The target is ATP-NAD kinase from Halobacteriales, possibly a single domain of it: MSDSPVVGVVGADADAVVAAVESAGARATAGTAKRVVEDSDAVVAVGEPALLAVARTGTDAPVLPVAAGPGVRSLPREEVATGVADFVAGDYERVPYPLVDVHVADRTRATALFDLMLVSAEPAQISEYAVERGDDRVARFRADGVVVATPAGSSGYASAAGGPVLTPDTDAVAVVPVAPFETDIDHWVLPPAGLSVSVERDETTVHLLADDRVVGPVEPHEAVHVAPAGSVSLALVAAGRSPFPPA

The starting binder is a nanobody, numbered sequentially along its chain: QVQLVESGGGLVQAGGSLKVSCAASGRISSLSPMAWFRQAPGKEREFVSGIILGGITDYADSVKGRFTISRDNTKNTVSLQMDSLKPEDTAVYYCAALEPFGRSYRSPEAYDYWGQGTQVTVSS

Co-folded model of the target and the binder:
Amino acid sequence: MSDSPVVGVVGADADAVVAAVESAGARATAGTAKRVVEDSDAVVAVGEPALLAVARTGTDAPVLPVAAGPGVRSLPREEVATGVADFVAGDYERVPYPLVDVHVADRTRATALFDLMLVSAEPAQISEYAVERGDDRVARFRADGVVVATPAGSSGYASAAGGPVLTPDTDAVAVVPVAPFETDIDHWVLPPAGLSVSVERDETTVHLLADDRVVGPVEPHEAVHVAPAGSVSLALVAAGRSPFPPA
Amino acid sequence: QVQLVESGGGLVQAGGSLKVSCAASGRISSLSPMAWFRQAPGKEREFVSGIILGGITDYADSVKGRFTISRDNTKNTVSLQMDSLKPEDTAVYYCAALEPFGRSYRSPEAYDYWGQGTQVTVSS
């Protein structure tokens, strides 16, 4: 008879989740993302910071997101007992959620699960942005910024800026201007491969953000390169939240 | 460190209006979301409205068209004008700030700084 699976728990207030794992008949461990992914067959990530830390490890293990927002169909905290029991029993859909890499010149590299943003450091400051794919100019516009959202991130900042919600099986990102100067400017759904964004004018400092990190400033005419970065395997249980607003 | 102080709560009849305000002290990046959440007795804290990306406003579906969030850039104050109030809007309203950068702004678990809350009660 094989040993029971080890379920690692990452995140704040993990005690309730550990108790739920043990009540469901599995062994639990808790700790940092790096330690948990080394020691565990499956992972529960509690909160967005924990989910991001686990995703950045590159683990192949299934990851159950808890209280990490609807964009990843996370399990609400009040459903932990039910959802963790389903997870331990294998009663979940395993769905790859795509990640993207970003790099700027030789000096800056980051990975995002939700989104990349180029935004002015000051409120209501406008810069000019160019979006390109390979040698093709997709758009050029003046705006407060631009959001490049993965499917997981498409229901967050990108949606608030007017962009579409994407499902994780979409091989695309949403590219959404933030507060564009022109009122009829579009948004775009593009493959991440070969995608770049640049700042065309230096009217204010523009920062690049990747998920929860300020990556650094973007110099005028520097291309911010986007690329696919694999995926994190999320375990979607029946009690998970929907990324779609109620009808 | 950031401190948030709400004001303006109270009792109002259904169909009435009320304005709640939140004054922030300390340094908050212009990129950081500021939001209002509410919690009714026995319910989870839920997103009401937020200002994100230095000026974009967002609203929960249940309040869209009735509530208006605004920011006074000179006083570092975020306000929520609540019109056409319903008994279901009765809750403690919390101001929150997510510093230094943009995580999921609709999730209360993402927020680092919270006010003490102000009670809004809507009578029939």
């Amino acid at each position: 008879m094989s040993d029971s699976p080890v379920v690692g728990v990452v995140g704040a207030d993990a005690d309730a989740v550990v108790a739920a794992v043990e009540s469901a008949g599995a062994r639990a461990t808790a700790g940092t993302a790096k330690r948990v992914v080394e020691d565990s067959d499956a992972v529960v990530a509690v909160g967005e910071p924990a989910l991001l830390a686990v995703a950045r490890t590159g683990t192949d293990a299934p990851v159950l997101p808890v209280a990490a927002g609807p964009g990843v169909r996370s399990l609400p905290r009040e459903e932990v007992a039910t959802g963790v029991a389903d997870f331990v029993a294998g009663d979940y859909e395993r769905v790859p959620y795509p990640l993207v890499d970003v790099h700027v010149a030789d000096r800056t590299r980051a990975t995002a699960l939700f989104d990349l943003m180029l935004v002015s450091a000051e409120p209501a400051q406008i810069s000019e942005y160019a979006v390109e794919r390979g040698d093709d100019r997709v758009a050029r516009f003046r705006a407060d910024g631009v959001v490049v959202a993965t499917p997981a991130g498409s229901s967050g900042y990108a949606s608030a800026a007017g962009g579409p919600v994407l499902t994780p099986d979409t091989d695309a990102v949403a590219v959404v201007p933030v507060a564009p100067f022109e009122t009829d400017i579009d948004h775009w759904v593009l493959p991440p491969a070969g995608l770049s964004v640049s700042v065309e004018r230096d009217e204010t400092t523009v920062h690049l953000l990747a998920d929860d990190r300020v990556v650094g400033p973007v110099e005028p005419h520097e291309a911010v390169h986007v690329a696919p970065a694999g995926s994190v395997s999320l375990a979607l249980v029946a009690a998970g939240r929907s990324p779609f607003p109620p009808a | 460190q950031v401190q948030l102080v709400e004001s303006g709560g109270g009792l109002v009849q259904a169909g009435g209006s009320l304005k709640v305000s939140c004054a922030a002290s300390g340094r908050i990046s212009s990129l950081s979301p500021m939001a209002w959440f509410r919690q009714a007795p026995g319910k989870e804290r839920e997103f009401v409205s937020g200002i994100i990306l230095g000026g974009i406003t967002d609203y929960a579906d249940s309040v869209k068209g009735r509530f208006t969030i605004s920011r006074d850039n000179t006083k570092n104050t975020v306000s929520l004008q609540m019109d056409s109030l319903k008994p279901e809007d009765t809750a403690v309203y919390y101001c929150a700030a997510l510093e230094p950068f943009g995580r999921s702004y609709r999730s209360p678990e993402a927020y680092d700084y919270w006010g003490q809350g102000t009670q809004v009660t809507v009578s029939s």

All structures and outcomes here are computed predictions, and none has been tested by experiment.

What happens with aspartate in place of Ser107, in the binder's CDR3?

Predicted binding is essentially unchanged. Neither side chain makes lasting contact with the target, which may be why the added negative charge is tolerated. Binder Phe101 picks up contact with target Tyr157, but the starting design remains the baseline.

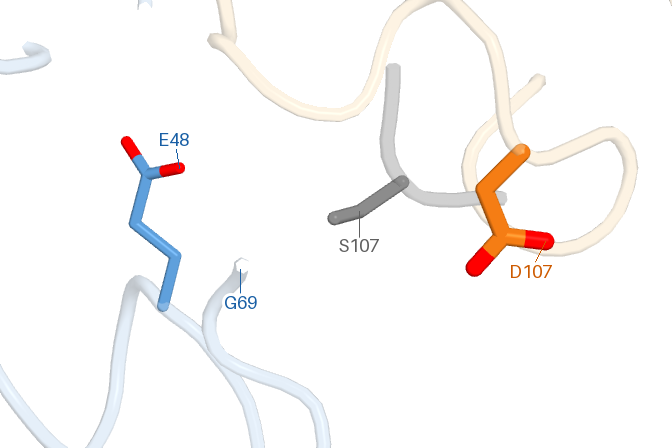
Aspartate in place of Ser107 near target Glu48 and Gly69, with the old side chain gray, the new one orange and the target's residues blue. Throughout, dashed lines are the polar contacts of just the one model drawn; the text counts only contacts that most of the models share.

How does valine in place of Leu53, in CDR2, fare?

It brings a predicted gain. Leucine lies against target Met117, Tyr157 and Val178, and the shorter valine gives up Val178 as the binder shifts. Binder Ile56 now meets Tyr157 and the Arg103 backbone hydrogen-bonds to target Glu48, while links to target Val119, Ala121 and Arg77 disappear. A compact hydrophobic side chain may let the loops settle more favorably. This variant becomes the baseline.

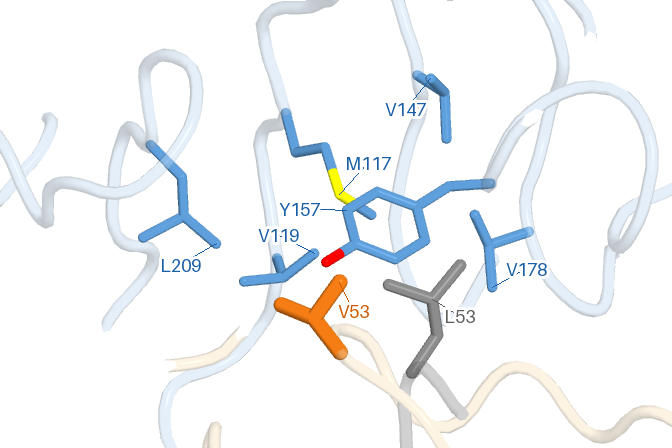
Valine in place of Leu53, with target Met117, Tyr157 and Val178 among the residues shown.

What does leucine in place of Ile52, also in CDR2, do?

Predicted binding is much stronger. Both isomers rest against target Tyr157, and the only new contact is between binder Leu31 and target Leu209, so the contacts hardly explain the size of the effect. Leucine branches farther from the backbone and may fit the aromatic ring better. Leu52 joins Val53 in the baseline.

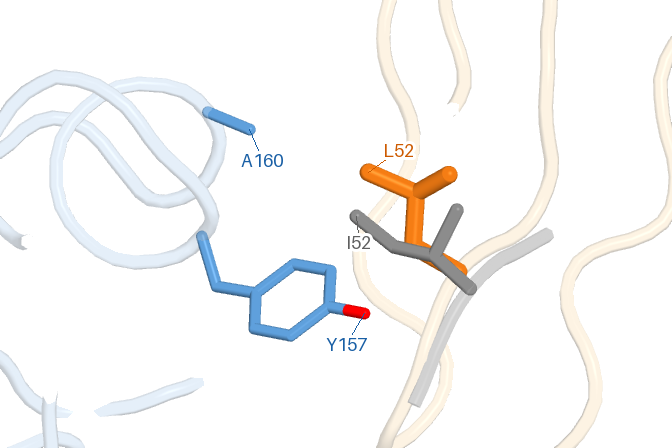
Leucine in place of Ile52, beside target Tyr157 and Ala160.

What follows from serine in place of Thr57, in CDR2?

The result is a predicted loss. Either residue only grazes target Ala160, so the contacts offer no explanation. Threonine's branched side chain might help maintain the local backbone shape, and the baseline keeps it.

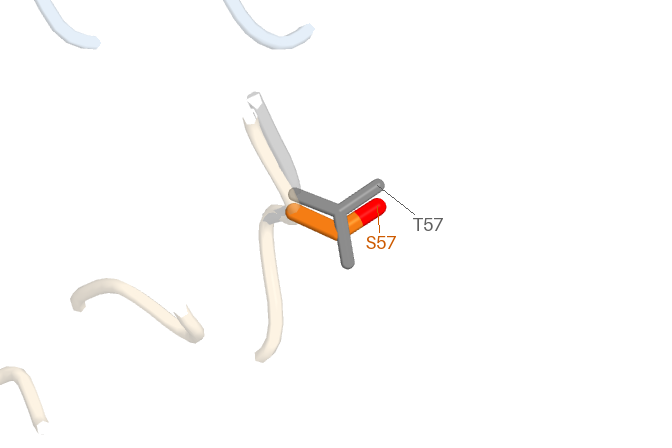
Serine in place of Thr57, with no target residue near enough to be drawn.

And valine in place of Ile56, next door in CDR2?

This replacement is predicted to diminish binding sharply. Isoleucine spans a hydrophobic patch formed by target Tyr157, Ala160, Ala161 and Val178. Valine, a carbon shorter, no longer reaches Ala161, and binder Leu31 loses target Leu209. The patch seems to need isoleucine's full length, so Ile56 stays.

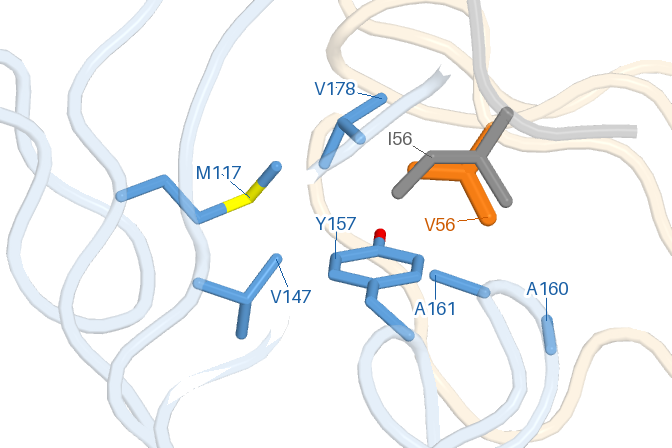
Valine in place of Ile56, facing target Tyr157, Ala160, Ala161 and Val178.

What is the effect of lysine in place of Tyr105, in CDR3?

A large predicted loss follows. Tyrosine lies against target Tyr157, whereas lysine touches target Asp212 and the binder repositions. Binder Val53 comes away from target Met117 and Tyr157, and new contacts with target Ala121 and His207 do not compensate. A flexible, charged chain is probably a poor substitute for the ring that helps seat the binder. Tyr105 is retained.

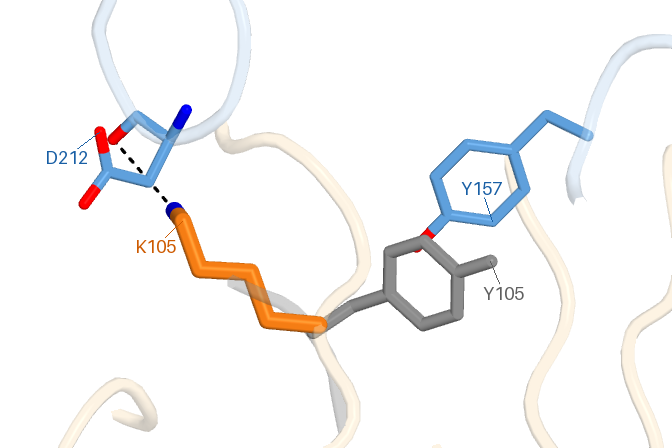
Lysine in place of Tyr105 near target Tyr157 and Asp212, with the old binder superimposed on the new pose.

How does the design respond to lysine in place of Arg103, in CDR3?

Predicted binding is weaker. Arginine forms salt bridges with target Glu48 and Asp115, hydrogen-bonds to the backbone of target Asp211 and lies against target Phe114 and Tyr157. Lysine preserves most of this but loses the salt bridge to Glu48. Arginine's broad guanidinium group appears better able to engage both acids at once, and it remains in the baseline.

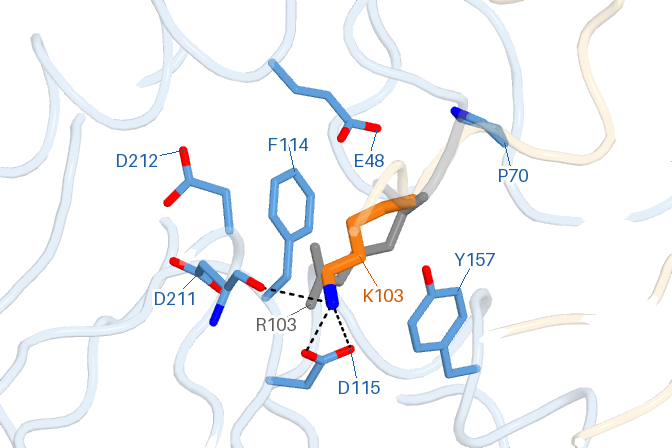
Lysine in place of Arg103, among target Glu48, Phe114, Asp115, Tyr157 and Asp211.

What comes of tyrosine in place of Val53, in CDR2?

It is predicted to be highly damaging. Tyrosine keeps valine's contacts with target Met117 and Tyr157 and extends to Val119 and Leu209. However, binder Ile56 loses Tyr157 and binder Leu31 loses Leu209. Since valine also outperforms leucine, bulk here probably disturbs the fit of neighboring residues. Val53 stays.

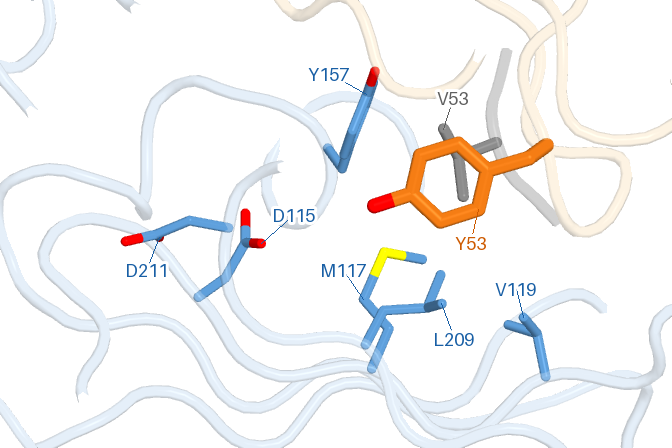
Tyrosine in place of Val53, with target Met117, Val119, Tyr157 and Leu209.

What about arginine in place of Gly54, in CDR2?

Predicted binding is much weaker. Glycine merely skirts target Val119, Asp144 and Val178. Arginine lies along target Val119, Ser120 and Ala121 and hydrogen-bonds to the backbone of the latter two, yet binder Ile56 parts from target Tyr157. The loop may need glycine's small size or backbone freedom more than these extra bonds. The baseline keeps Gly54.

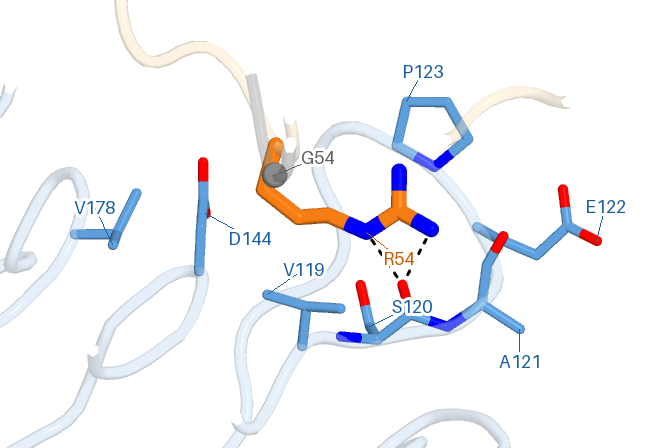
Arginine in place of Gly54, alongside target Val119, Ser120 and Ala121.

How does tryptophan in place of Leu52, in CDR2, turn out?

The predicted loss is large. Leucine sits against target Tyr157, but with tryptophan the binder cannot be placed reliably, so its contacts are uncertain. The double ring may be too big for a site that distinguishes even leucine from isoleucine. Leu52 remains.

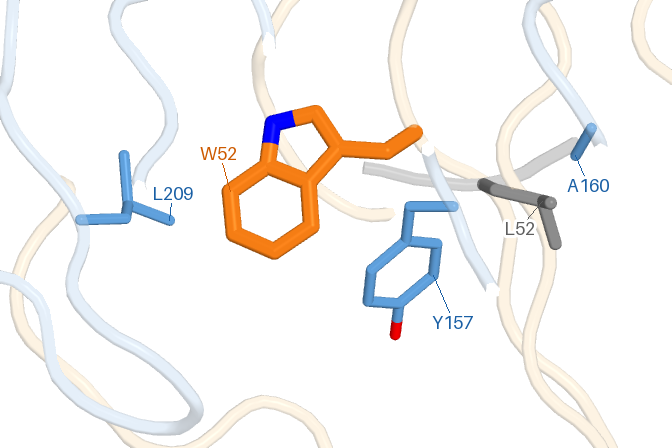
Tryptophan in place of Leu52, shown with target Tyr157, Ala160 and Leu209.

What results from asparagine in place of Ser32, in CDR1?

It is predicted to boost binding. Neither residue touches the target consistently, so the effect is presumably indirect, perhaps through the shape of nearby CDR3. There, the Phe101 backbone gains a hydrogen bond to target Tyr157, Arg103 reaches target Pro70, and Glu109 forms a salt bridge with target Arg241. Binder Leu31 and Tyr105 let go of target Leu209 and Tyr157, respectively. Asn32 enters the baseline.

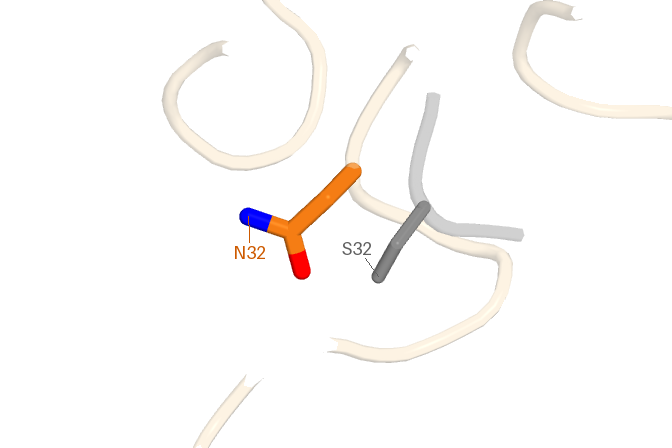
Asparagine in place of Ser32, with no target residue close enough to appear.

Where does threonine in place of Ser104, in CDR3, lead?

It is predicted to be tolerated, with no clear change. Serine only brushes target Glu48, Gly69 and Pro70, while threonine hydrogen-bonds to Glu48 through both backbone and side chain. These bonds may add little because binder Arg103 already engages that acid. The baseline keeps Ser104.

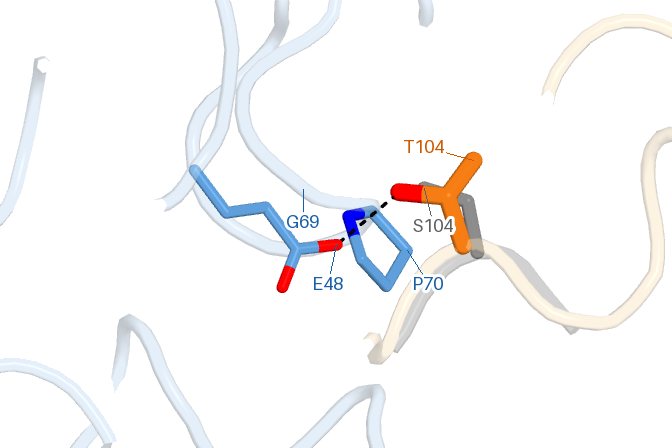
Threonine in place of Ser104, near target Glu48, Gly69 and Pro70.

What happens with threonine in place of Arg103, in CDR3?

Predicted binding is far weaker. Threonine hydrogen-bonds to target Glu48 and still touches Phe114, but the salt bridges to Glu48 and Asp115 vanish, along with contacts to target Pro70, Tyr157 and Asp211. Together with the milder loss for lysine, this suggests that the acidic site needs both reach and positive charge. Arg103 is kept.

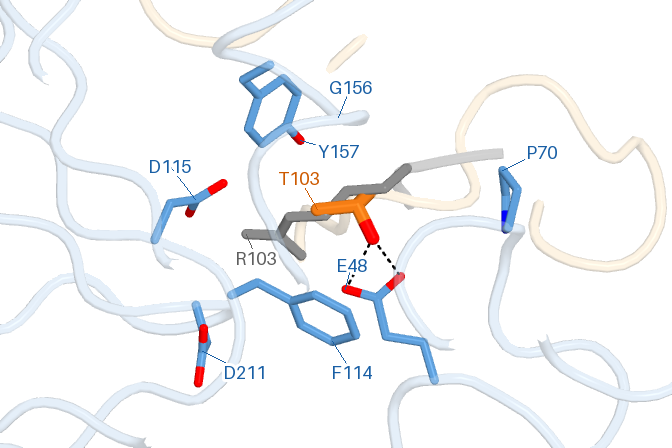
Threonine in place of Arg103, with target Glu48, Phe114, Asp115, Tyr157 and Asp211.

What does alanine in place of Gly102, in CDR3, do?

It causes a large predicted loss. The backbone hydrogen bond from this position to target Tyr157 survives, but binder Phe101 loses its own bond to Tyr157 and trades target Arg213 for Val214. Binder Val53 also leaves Tyr157. Even a methyl group may crowd or reshape the loop here, so Gly102 stays.

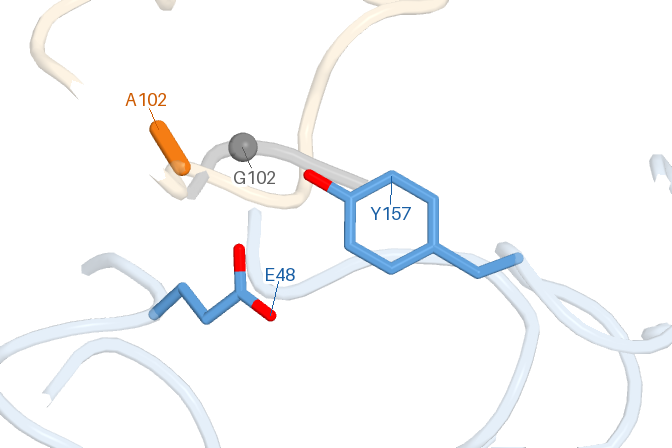
Alanine in place of Gly102, beside target Glu48 and Tyr157.

The best design overall carries Leu52, Val53 and Asn32, with a confidently modelled interface and much stronger predicted binding than the starting nanobody: QVQLVESGGGLVQAGGSLKVSCAASGRISSLNPMAWFRQAPGKEREFVSGILVGGITDYADSVKGRFTISRDNTKNTVSLQMDSLKPEDTAVYYCAALEPFGRSYRSPEAYDYWGQGTQVTVSS

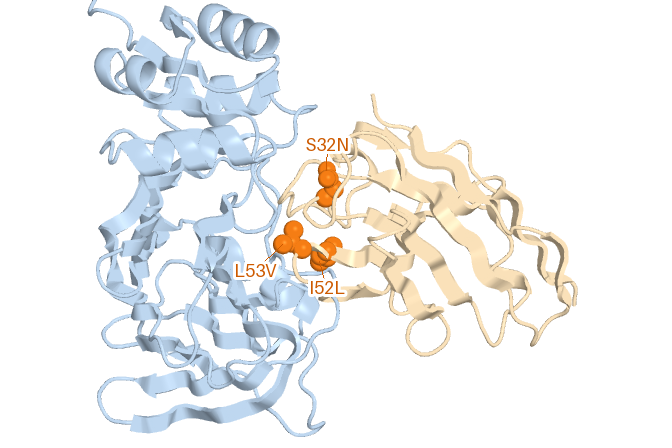
The whole final complex, with the target pale blue, the binder pale orange and the side chains that differ from the start as orange spheres.

The predictions favor a binder that closely surrounds target Tyr157. In CDR2, that means leucine at 52, compact valine at 53 and isoleucine at 56, long enough to cover target Ala160, Ala161 and Val178 as well. In CDR3, the backbones of Phe101 and Gly102 hydrogen-bond to Tyr157, while Phe101 also lies against target Asp212 and Arg213. Arginine is preferred at 103, where it bridges target Glu48 and Asp115. Tyrosine, which ends up against target Ala160, is favored over lysine at 105, and binder Glu109 pairs with target Arg241. Asparagine at 32 and threonine at 57 seem to help indirectly, while 104 and 107 tolerate the replacements tried.

The predictions argue against large aromatic side chains at 52 and 53, shorter ones at 56 and 103, and giving up the glycines at 54 and 102. Extra contacts are not expected to help when they cost the close fit around target Tyr157.